Client: The target is mouse tRNA-specific adenosine deaminase 2.

Target sequence: MEEKVESTTTPDGPCVVSVQETEKWMEEAMRMAKEALENIEVPVGCLMVYNNEVVGKGRNEVNQTKNATRHAEMVAIDQVLDWCHQHGQSPSTVFEHTVLYVTVEPCIMCAAALRLMKIPLVVYGCQNERFGGCGSVLNIASADLPNTGRPFQCIPGYRAEEAVELLKTFYKQENPNAPKSKVRKKDCQKS

Starting binder: MSEIEDYAYEALEQTDDENDRRQLRRAIRMVKKYENDPKDYKEAINYSGQLIAHYLIQQRLNQ

Co-folded model of the target and the binder:
């Protein structure tokens, strides 16, 4: 028997996903988050699912790439773009019918990127209290931002306690008294 | 140094367009200017997050 989970963010009617599919995709996203932890990355993992097929996967690559923008969601966006190219499909068509499953609430940057891609629904685990863009720090997902794509619906809370424990484990491995973000010391070239 | 500044700095390293570079440098300045003013800081990171995302996505779609 299938159960349905309704989105909390749209006035036009809820986006609906099955409980069984959500549990399946969130389990795989959690596995990717654990892999990120094993590779000394912030433990965030995600899947982008289109027509019941995973068309993109991502986990944090910030430390590996030395690129602060390589959050799981941005990695997954790149994979979906590659998938679209390989399958002769329009990115706009694919993203507009894609659901993101991610272990941690998208940050402000990623929430804005997801709006620009016009993804209709994001299912996430725990809140991102540090820089969350779907309600914790700002609510980019539902804000009236006419120049930044389309608002999206959120379903929070899936396996949130597990996701929090992964984050705690990562930040405990770092020196608790040291700064957690680093300024990249590069000369800014002015023209 | 805030996380949004790190994102902007990374985007700045990868853009050659002078208008984009100017906007990214402005975003960094606004975040720093208002870091001790909670209301204006939220506005600054809201603007900066949208700008950074726009650049990163536009770059991907134009490649």
């Amino acid at each position: 028997m299938e159960e349905k989970v309704e989105s909390t963010t749209t006035p036009d009617g809820p986006c609906v996903v099955s409980v069984q599919e959500t549990e399946k995709w969130m389990e795989e996203a959690m596995r990717m988050a654990k892999e990120a932890l094993e590779n000394i990355e912030v433990p965030v993992g995600c899947l982008m699912v289109y027509n019941n097929e995973v068309v993109g996967k991502g986990r944090n690559e910030v430390n590996q790439t030395k690129n602060a923008t390589r959050h799981a969601e941005m990695v997954a966006i790149d994979q979906v773009l590659d998938w679209c190219h390989q399958h002769g499909q329009s990115p706009s068509t694919v993203f507009e019918h894609t659901v993101l499953y991610v272990t941690v609430e998208p940050c402000i940057m990623c929430a804005a990127a997801l709006r620009l891609m016009k993804i209709p629904l994001v299912v996430y685990g725990c809140q991102n209290e540090r820089f969350g863009g779907c309600g914790s720090v700002l609510n980019i997902a539902s804000a009236d931002l006419p120049n930044t794509g389309r608002p999206f619906q959120c379903i929070p809370g899936y396996r949130a306690e597990e996701a929090v424990e992964l984050l705690k484990t990562f930040y405990k491995q770092e020196n608790p008294n040291a700064p957690k973000s680093k300024v990249r010391k590069k000369d800014c070239q002015k023209s | 140094m805030s996380e949004i500044e790190d994102y902007a700095y990374e985007a700045l390293e990868q853009t050659d367009d002078e208008n984009d570079r100017r906007q990214l440098r402005r975003a960094i300045r606004m975040v720093k200017k208002y870091e001790n003013d909670p209301k204006d800081y939220k506005e600054a990171i809201n603007y900066s997050g949208q700008l950074i995302a726009h650049y990163l996505i536009q770059q991907r779609l134009n490649q």

Consultant: Every structure and outcome here is a computed prediction, with no binding measurements behind it.

Client: How is the R25T+A53F variant predicted to fare against the starting binder?

Consultant: Far worse, so the start remains our template. The binder's A53, on helix 3, sits against the target's helical A112 and A113, while R25, on helix 2, only grazes target Q189. The variant has no reliable placement on the target. A phenyl ring may well be too bulky where a methyl group fits, but the edits are not separated.

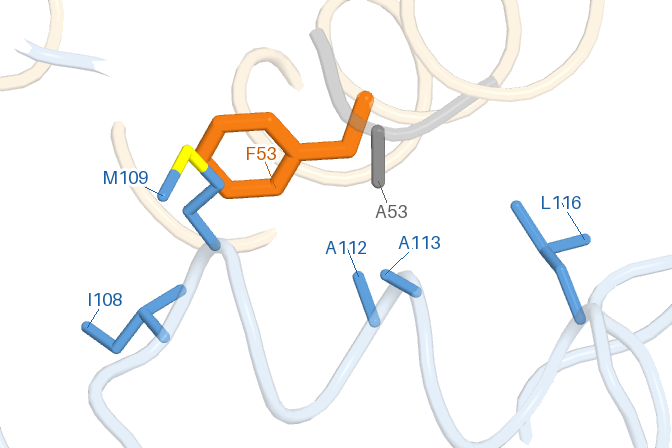
A53F beside target M109, A112, A113 and L116, with the old side chain gray, the new one orange and target residues blue. Dashes in these pictures mark polar contacts in a single prediction; only those that persist from model to model count as bonds in the text.

Client: Which direction does predicted binding move with Q50R?

Consultant: It stays about flat, and the template keeps Q50. This helix 3 glutamine lies against target L145 and T148 and hydrogen-bonds to T148. Arginine, also long with a polar tip, preserves all that and reaches target A112, while the binder's I4 and Y7 lose target F131.

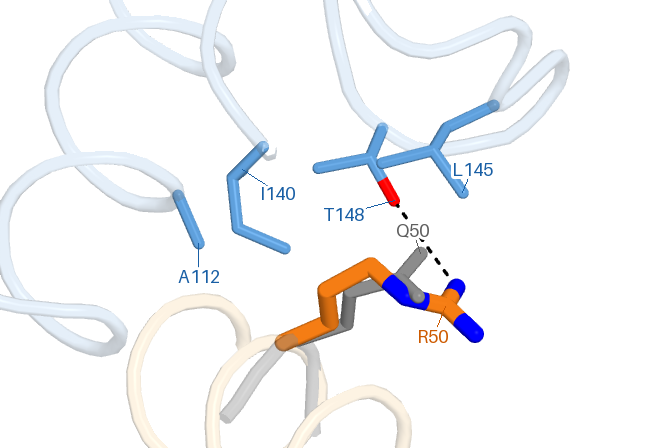
Q50R with target A112, I140, L145 and T148.

Client: Is D6M+Q14R expected to make the binder less effective?

Consultant: No, slightly more effective, and this becomes the template. Binder D6 skims target A68 and K182 through R184, whereas methionine skims only A68. Position 14 brushes target N67 either way, and binder Q50 loses its hydrogen bond to target T148. These contacts do not explain the small gain.

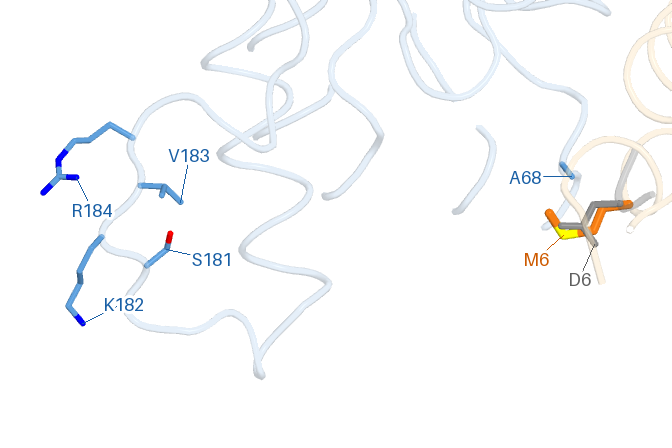
D6M with target A68, K182, V183 and R184.

Client: Suppose I say E10S would impair recognition of the target. True?

Consultant: Not true; predicted recognition improves, and S10 joins the template. The helix 1 glutamate rests against target loop residues N67 and T69. Serine meets N67 and A68 and hydrogen-bonds to the A68 backbone, so a short polar side chain seems to suit this loop. Elsewhere, binder Q50 regains its bond to target T148, though binder Y7 loses its bond to target H71.

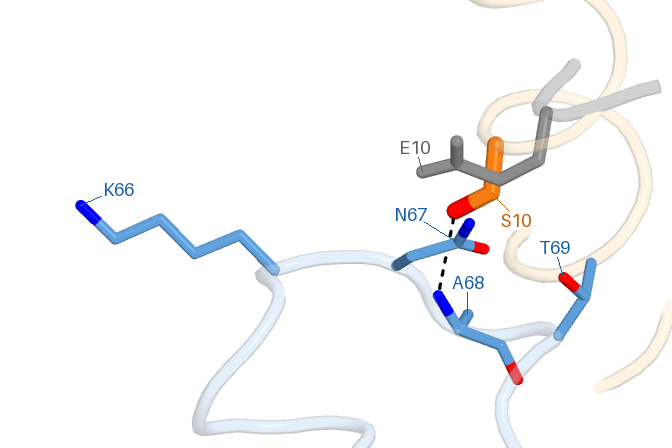
E10S with target K66, N67, A68 and T69.

Client: How does E3L compare with the template?

Consultant: About equally in the predictions, so E3 stays. Near the start of helix 1, the glutamate leans on target F131. Leucine keeps that contact and adds target R130, while binder Y7 loses target C107. A negative charge appears dispensable here.

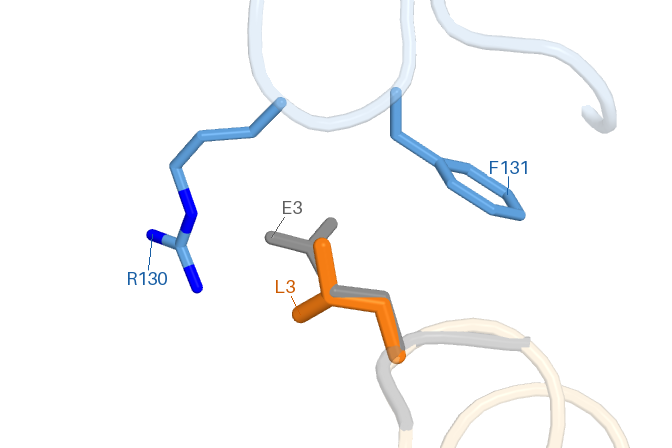
E3L with target R130 and F131.

Client: Which way does modelled binding go with S10H?

Consultant: Sharply downward, and the template keeps serine. Histidine still touches target N67 and A68 and bonds to the A68 backbone, so the local contacts do not explain the drop. Further away, binder E3 and I45 both lose target F131. Perhaps accommodating the rigid ring shifts how the binder sits.

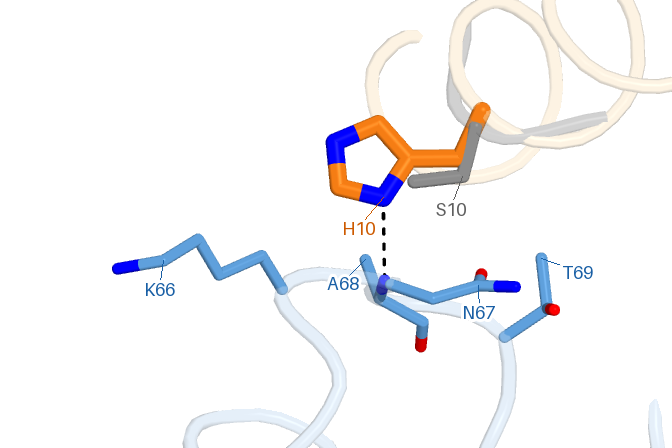
S10H with target K66, N67, A68 and T69.

Client: Does K39E+D40K+N46I render the binder less effective?

Consultant: No; it is predicted to be about equally effective, and none of it is kept. Binder positions 39 and 40 make no lasting target contact with either charge. Further along helix 3, isoleucine at 46 trades asparagine's contact with target L138 for I140 and L145. That is a reasonable hydrophobic match, but binder Q50 loses its hydrogen bond to target T148.

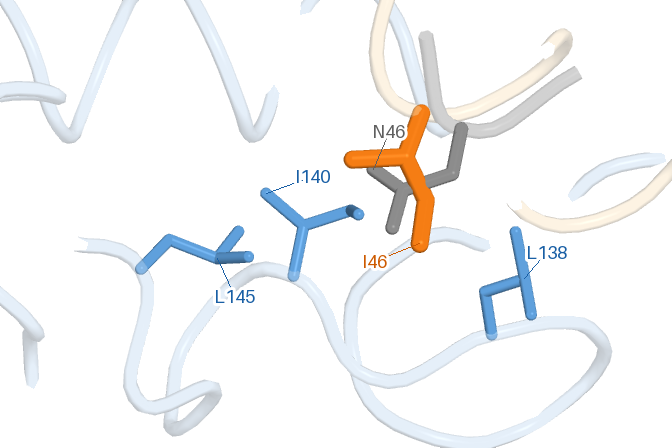
N46I with target L138, I140 and L145.

Client: I4V+L56N would impair recognition. True?

Consultant: True, severely in the prediction, so the template stands. Binder I4 touches target F131, and L56, on helix 3, lies against target T69 and M74. The variant finds no dependable bound arrangement. Valine shortens one hydrophobic side chain and asparagine makes the other polar; either or both could be responsible.

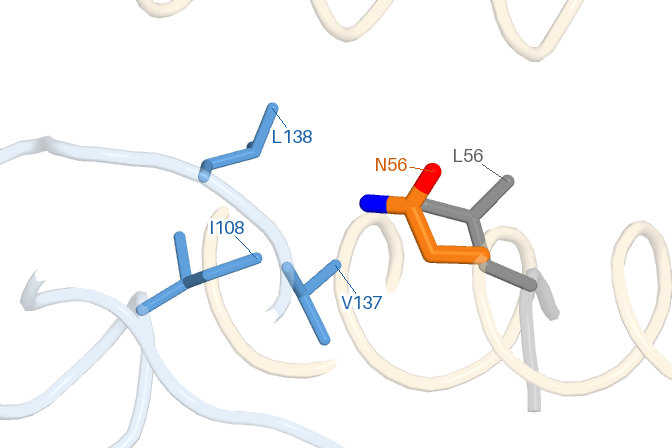
L56N with target I108, V137 and L138, the old binder overlaid on the new pose.

Client: How does the Y7L+Q50L variant fare?

Consultant: Its predicted binding is about the same, and it is not carried forward. Binder Y7 spans target A68, H71, C107, M109 and F131; leucine gives up H71 and C107 and picks up T69. At binder position 50, leucine exchanges the hydrogen bond to target T148 for nonpolar contact with A112, I140 and L145. Neither the ring nor that bond looks essential, although the edits could offset each other.

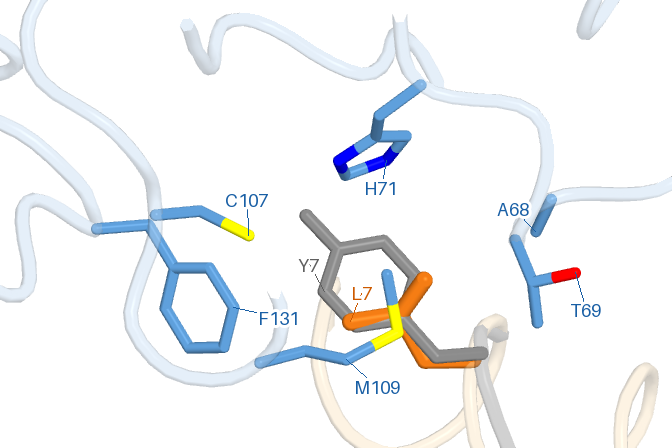
Y7L with target A68, T69, H71, C107, M109 and F131.

Client: Where does computed binding move with I45D+I52Y+H54Y?

Consultant: Far downward, leaving the template unchanged. On helix 3, I45 nestles against target I108, F131 and L138, I52 meets target M109, and H54 hardly reaches target L116. The variant cannot be placed with confidence. Putting aspartate's charge among hydrophobic residues is a likely cost, but the bulky tyrosines may contribute.

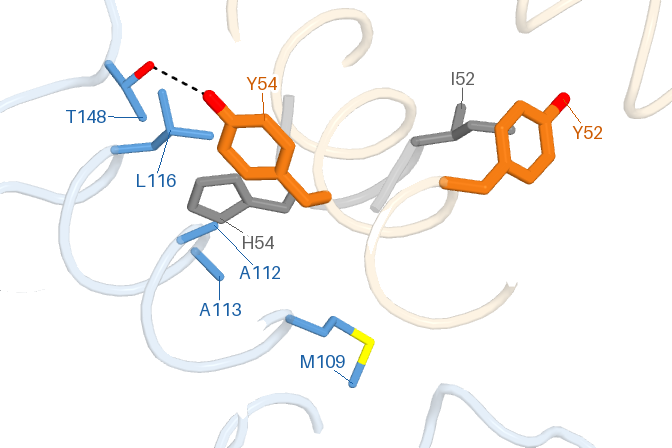
I52Y+H54Y with target M109, A112, A113, L116 and T148, the old binder overlaid on the new pose.

Client: Does E3I make the binder less effective?

Consultant: Yes, it is predicted to be much less effective, and E3 stays. Isoleucine touches target F131 as glutamate does, but binder S10 loses its packing against target N67 and A68, and Q50 its bond to target T148. Since leucine is tolerated, lost charge is an unlikely cause. Isoleucine's branching next to the backbone may instead disturb the seating of helix 1.

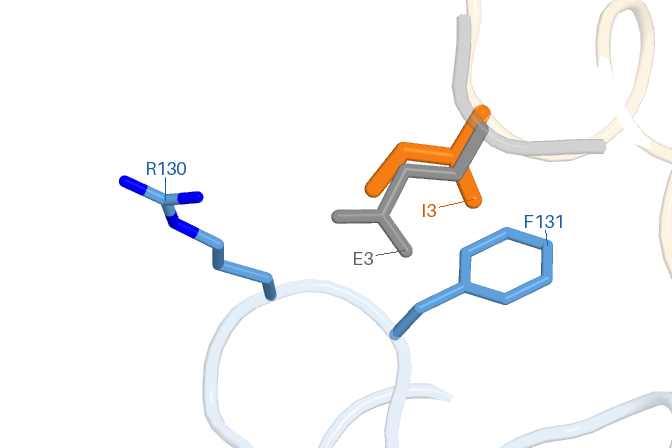
E3I with target R130 and F131.

Client: Is it true that M6L+Y7E+I52F would impair recognition?

Consultant: True; predicted recognition falls steeply, and the edits are dropped. Of the target patch that binder Y7 covers, glutamate retains only F131. Leucine at 6 loses methionine's faint touch on target A68, while phenylalanine at 52 keeps target M109 and adds T69. Binder S10 also loses its bond to the target backbone. A carboxylate probably suits position 7's largely nonpolar surroundings poorly, though it is not tested alone.

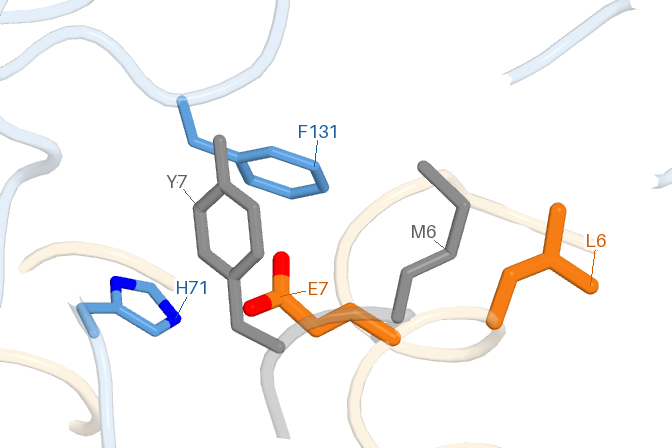
M6L+Y7E with target H71 and F131, the old binder overlaid on the new pose.

Client: Could you describe how I4M+Y7Q+H54R fares against the template?

Consultant: It is predicted to bind better, and all three edits enter the template. Methionine at 4 keeps target F131 and extends to I108. Glutamine at 7 holds target A68, M109 and F131, exchanging H71 and C107 for T69. Where histidine at 54 only grazes target L116, arginine rests against it and hydrogen-bonds to target T148 and the N147 backbone. Longer reach at 4 and 54 plausibly helps, but no single edit can take the credit.

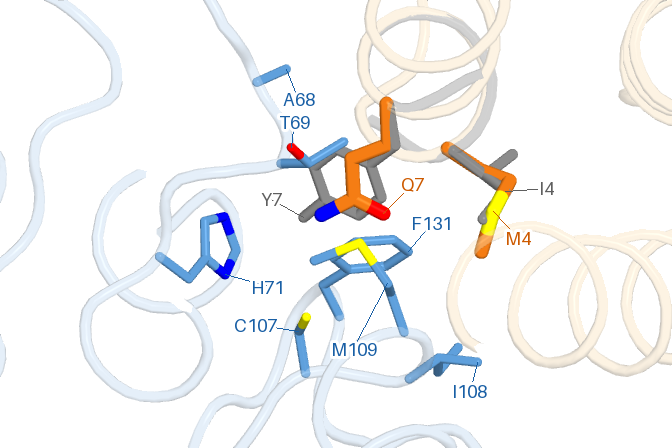
I4M+Y7Q with target A68, T69, H71, I108, M109 and F131.

Client: Which direction does predicted binding take with N46I alone?

Consultant: Slightly downward, so N46 stays. Isoleucine keeps asparagine's contact with target L138 and adds I140 and L145. However, binder M4 and Q7 lose target F131, and Q50 loses target L145. Extra hydrophobic contact here seems to come at the expense of packing elsewhere.

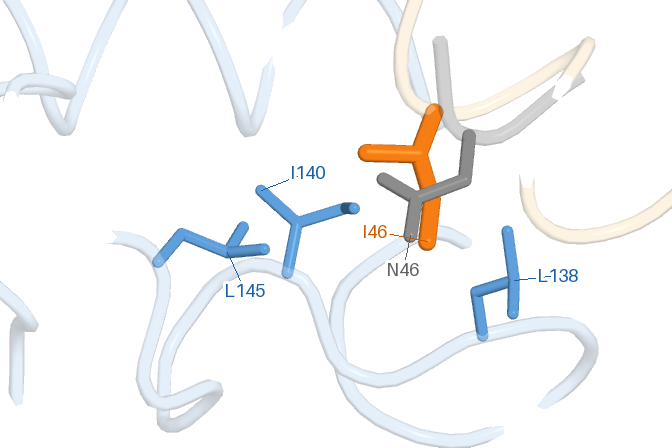
N46I with target L138, I140 and L145.

Client: Would Q7H+D40K+Q50R leave the binder less effective?

Consultant: No; about equally effective in the model, and the template stands. Histidine at 7 keeps glutamine's contacts and adds a hydrogen bond to target H71. Binder position 40 still has no stable partner. Arginine at 50 gains target A112 but loses the bond to T148, and binder R54 loses its bonds to target N147 and T148. The gains and losses may cancel.

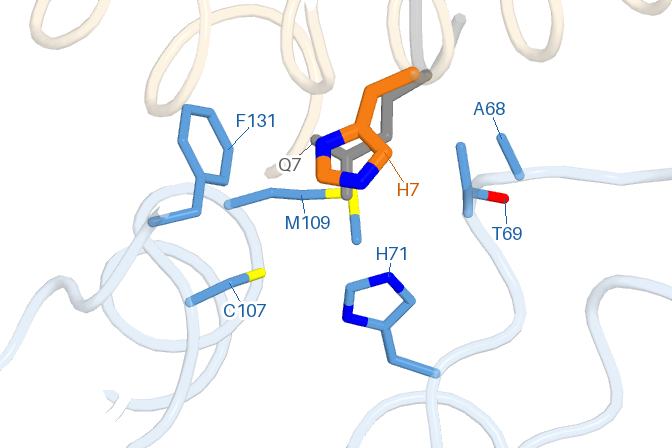
Q7H with target A68, T69, H71, M109 and F131.

Client: M4F+S10Q+A53I would impair recognition. True or false?

Consultant: True, by a wide predicted margin, so none is kept. In the template, M4 meets target I108 and F131, S10 bonds to the target's A68 backbone, and A53 sits against target A112 and A113. With all three enlarged, no trustworthy pose emerges. Crowding at 10 or 53 would fit the earlier variants, but the cause is not isolated.

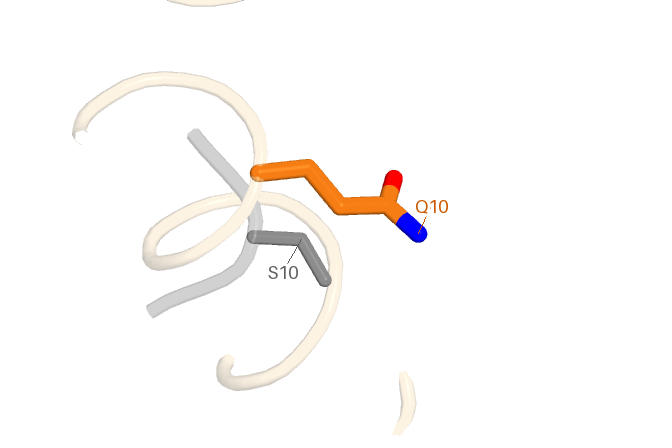
S10Q, with the old binder overlaid on the new pose.

Client: How does the I45L variant fare?

Consultant: About equally in predicted binding, and I45 stays. Isoleucine touches target I108 and L138, while leucine keeps only I108. Binder M1 gains contacts with C188 and Q189 near the target's end, with no evident net benefit. A similar hydrophobic side chain appears acceptable at 45.

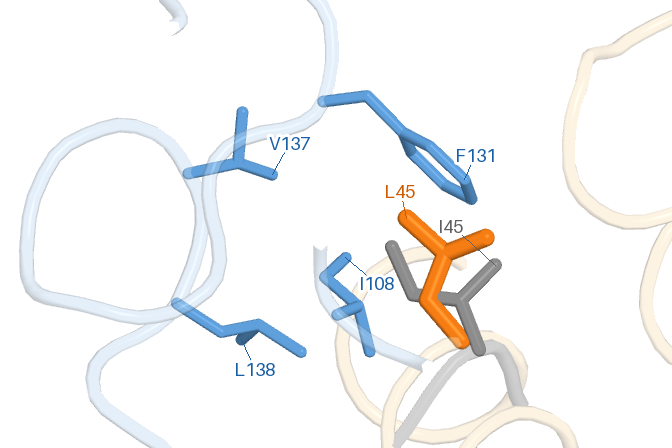
I45L with target I108, F131, V137 and L138.

Client: Which design comes out best overall?

Consultant: The template carrying I4M+D6M+Y7Q+E10S+Q14R+H54R. It is predicted to bind far better than the start, with a confidently modelled interface.

Final sequence: MSEMEMQAYSALERTDDENDRRQLRRAIRMVKKYENDPKDYKEAINYSGQLIARYLIQQRLNQ

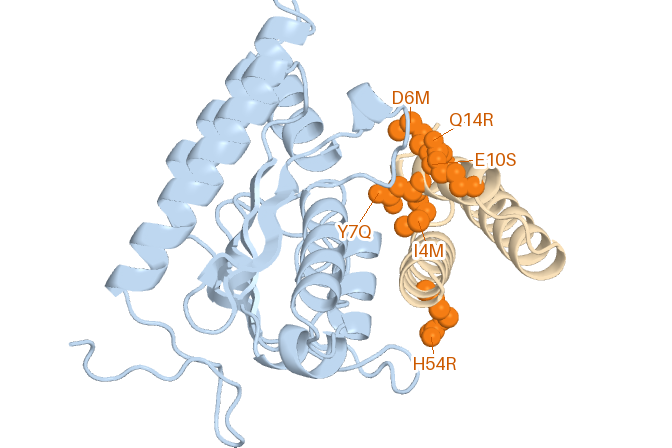
The final complex, with the target pale blue, the binder pale orange and side chains that differ from the start as orange spheres.

Client: What does this target want from a binder?

Consultant: The predictions favor a hydrophobic face on binder helix 3: isoleucine or leucine at 45 against target I108, I52 against target M109, a small A53 against target A112 and A113, L56 against target T69 and M74, and I57 against target I77, A113 and M117. Long polar side chains border it. Binder Q50 and R54 hydrogen-bond to the target loop around T148, although 50 tolerates other residues, and the unedited R60 forms salt bridges with target D78 and D82.

On helix 1, they favor serine at 10 beside the target's A68 backbone, a hydrophobic residue such as methionine at 4 against target I108 and F131, and an uncharged residue at 7 covering target A68, M109 and F131. Position 3 accepts glutamate or leucine.

They argue most directly against isoleucine at 3, histidine at 10 and, mildly, isoleucine at 46. Combined edits also suggest avoiding bulk at 53, aromatic rings at 52, negative charge at 7 or 45, and a polar residue at 56. Added contact at one position does not assure better predicted binding, so judge each edit across both helices.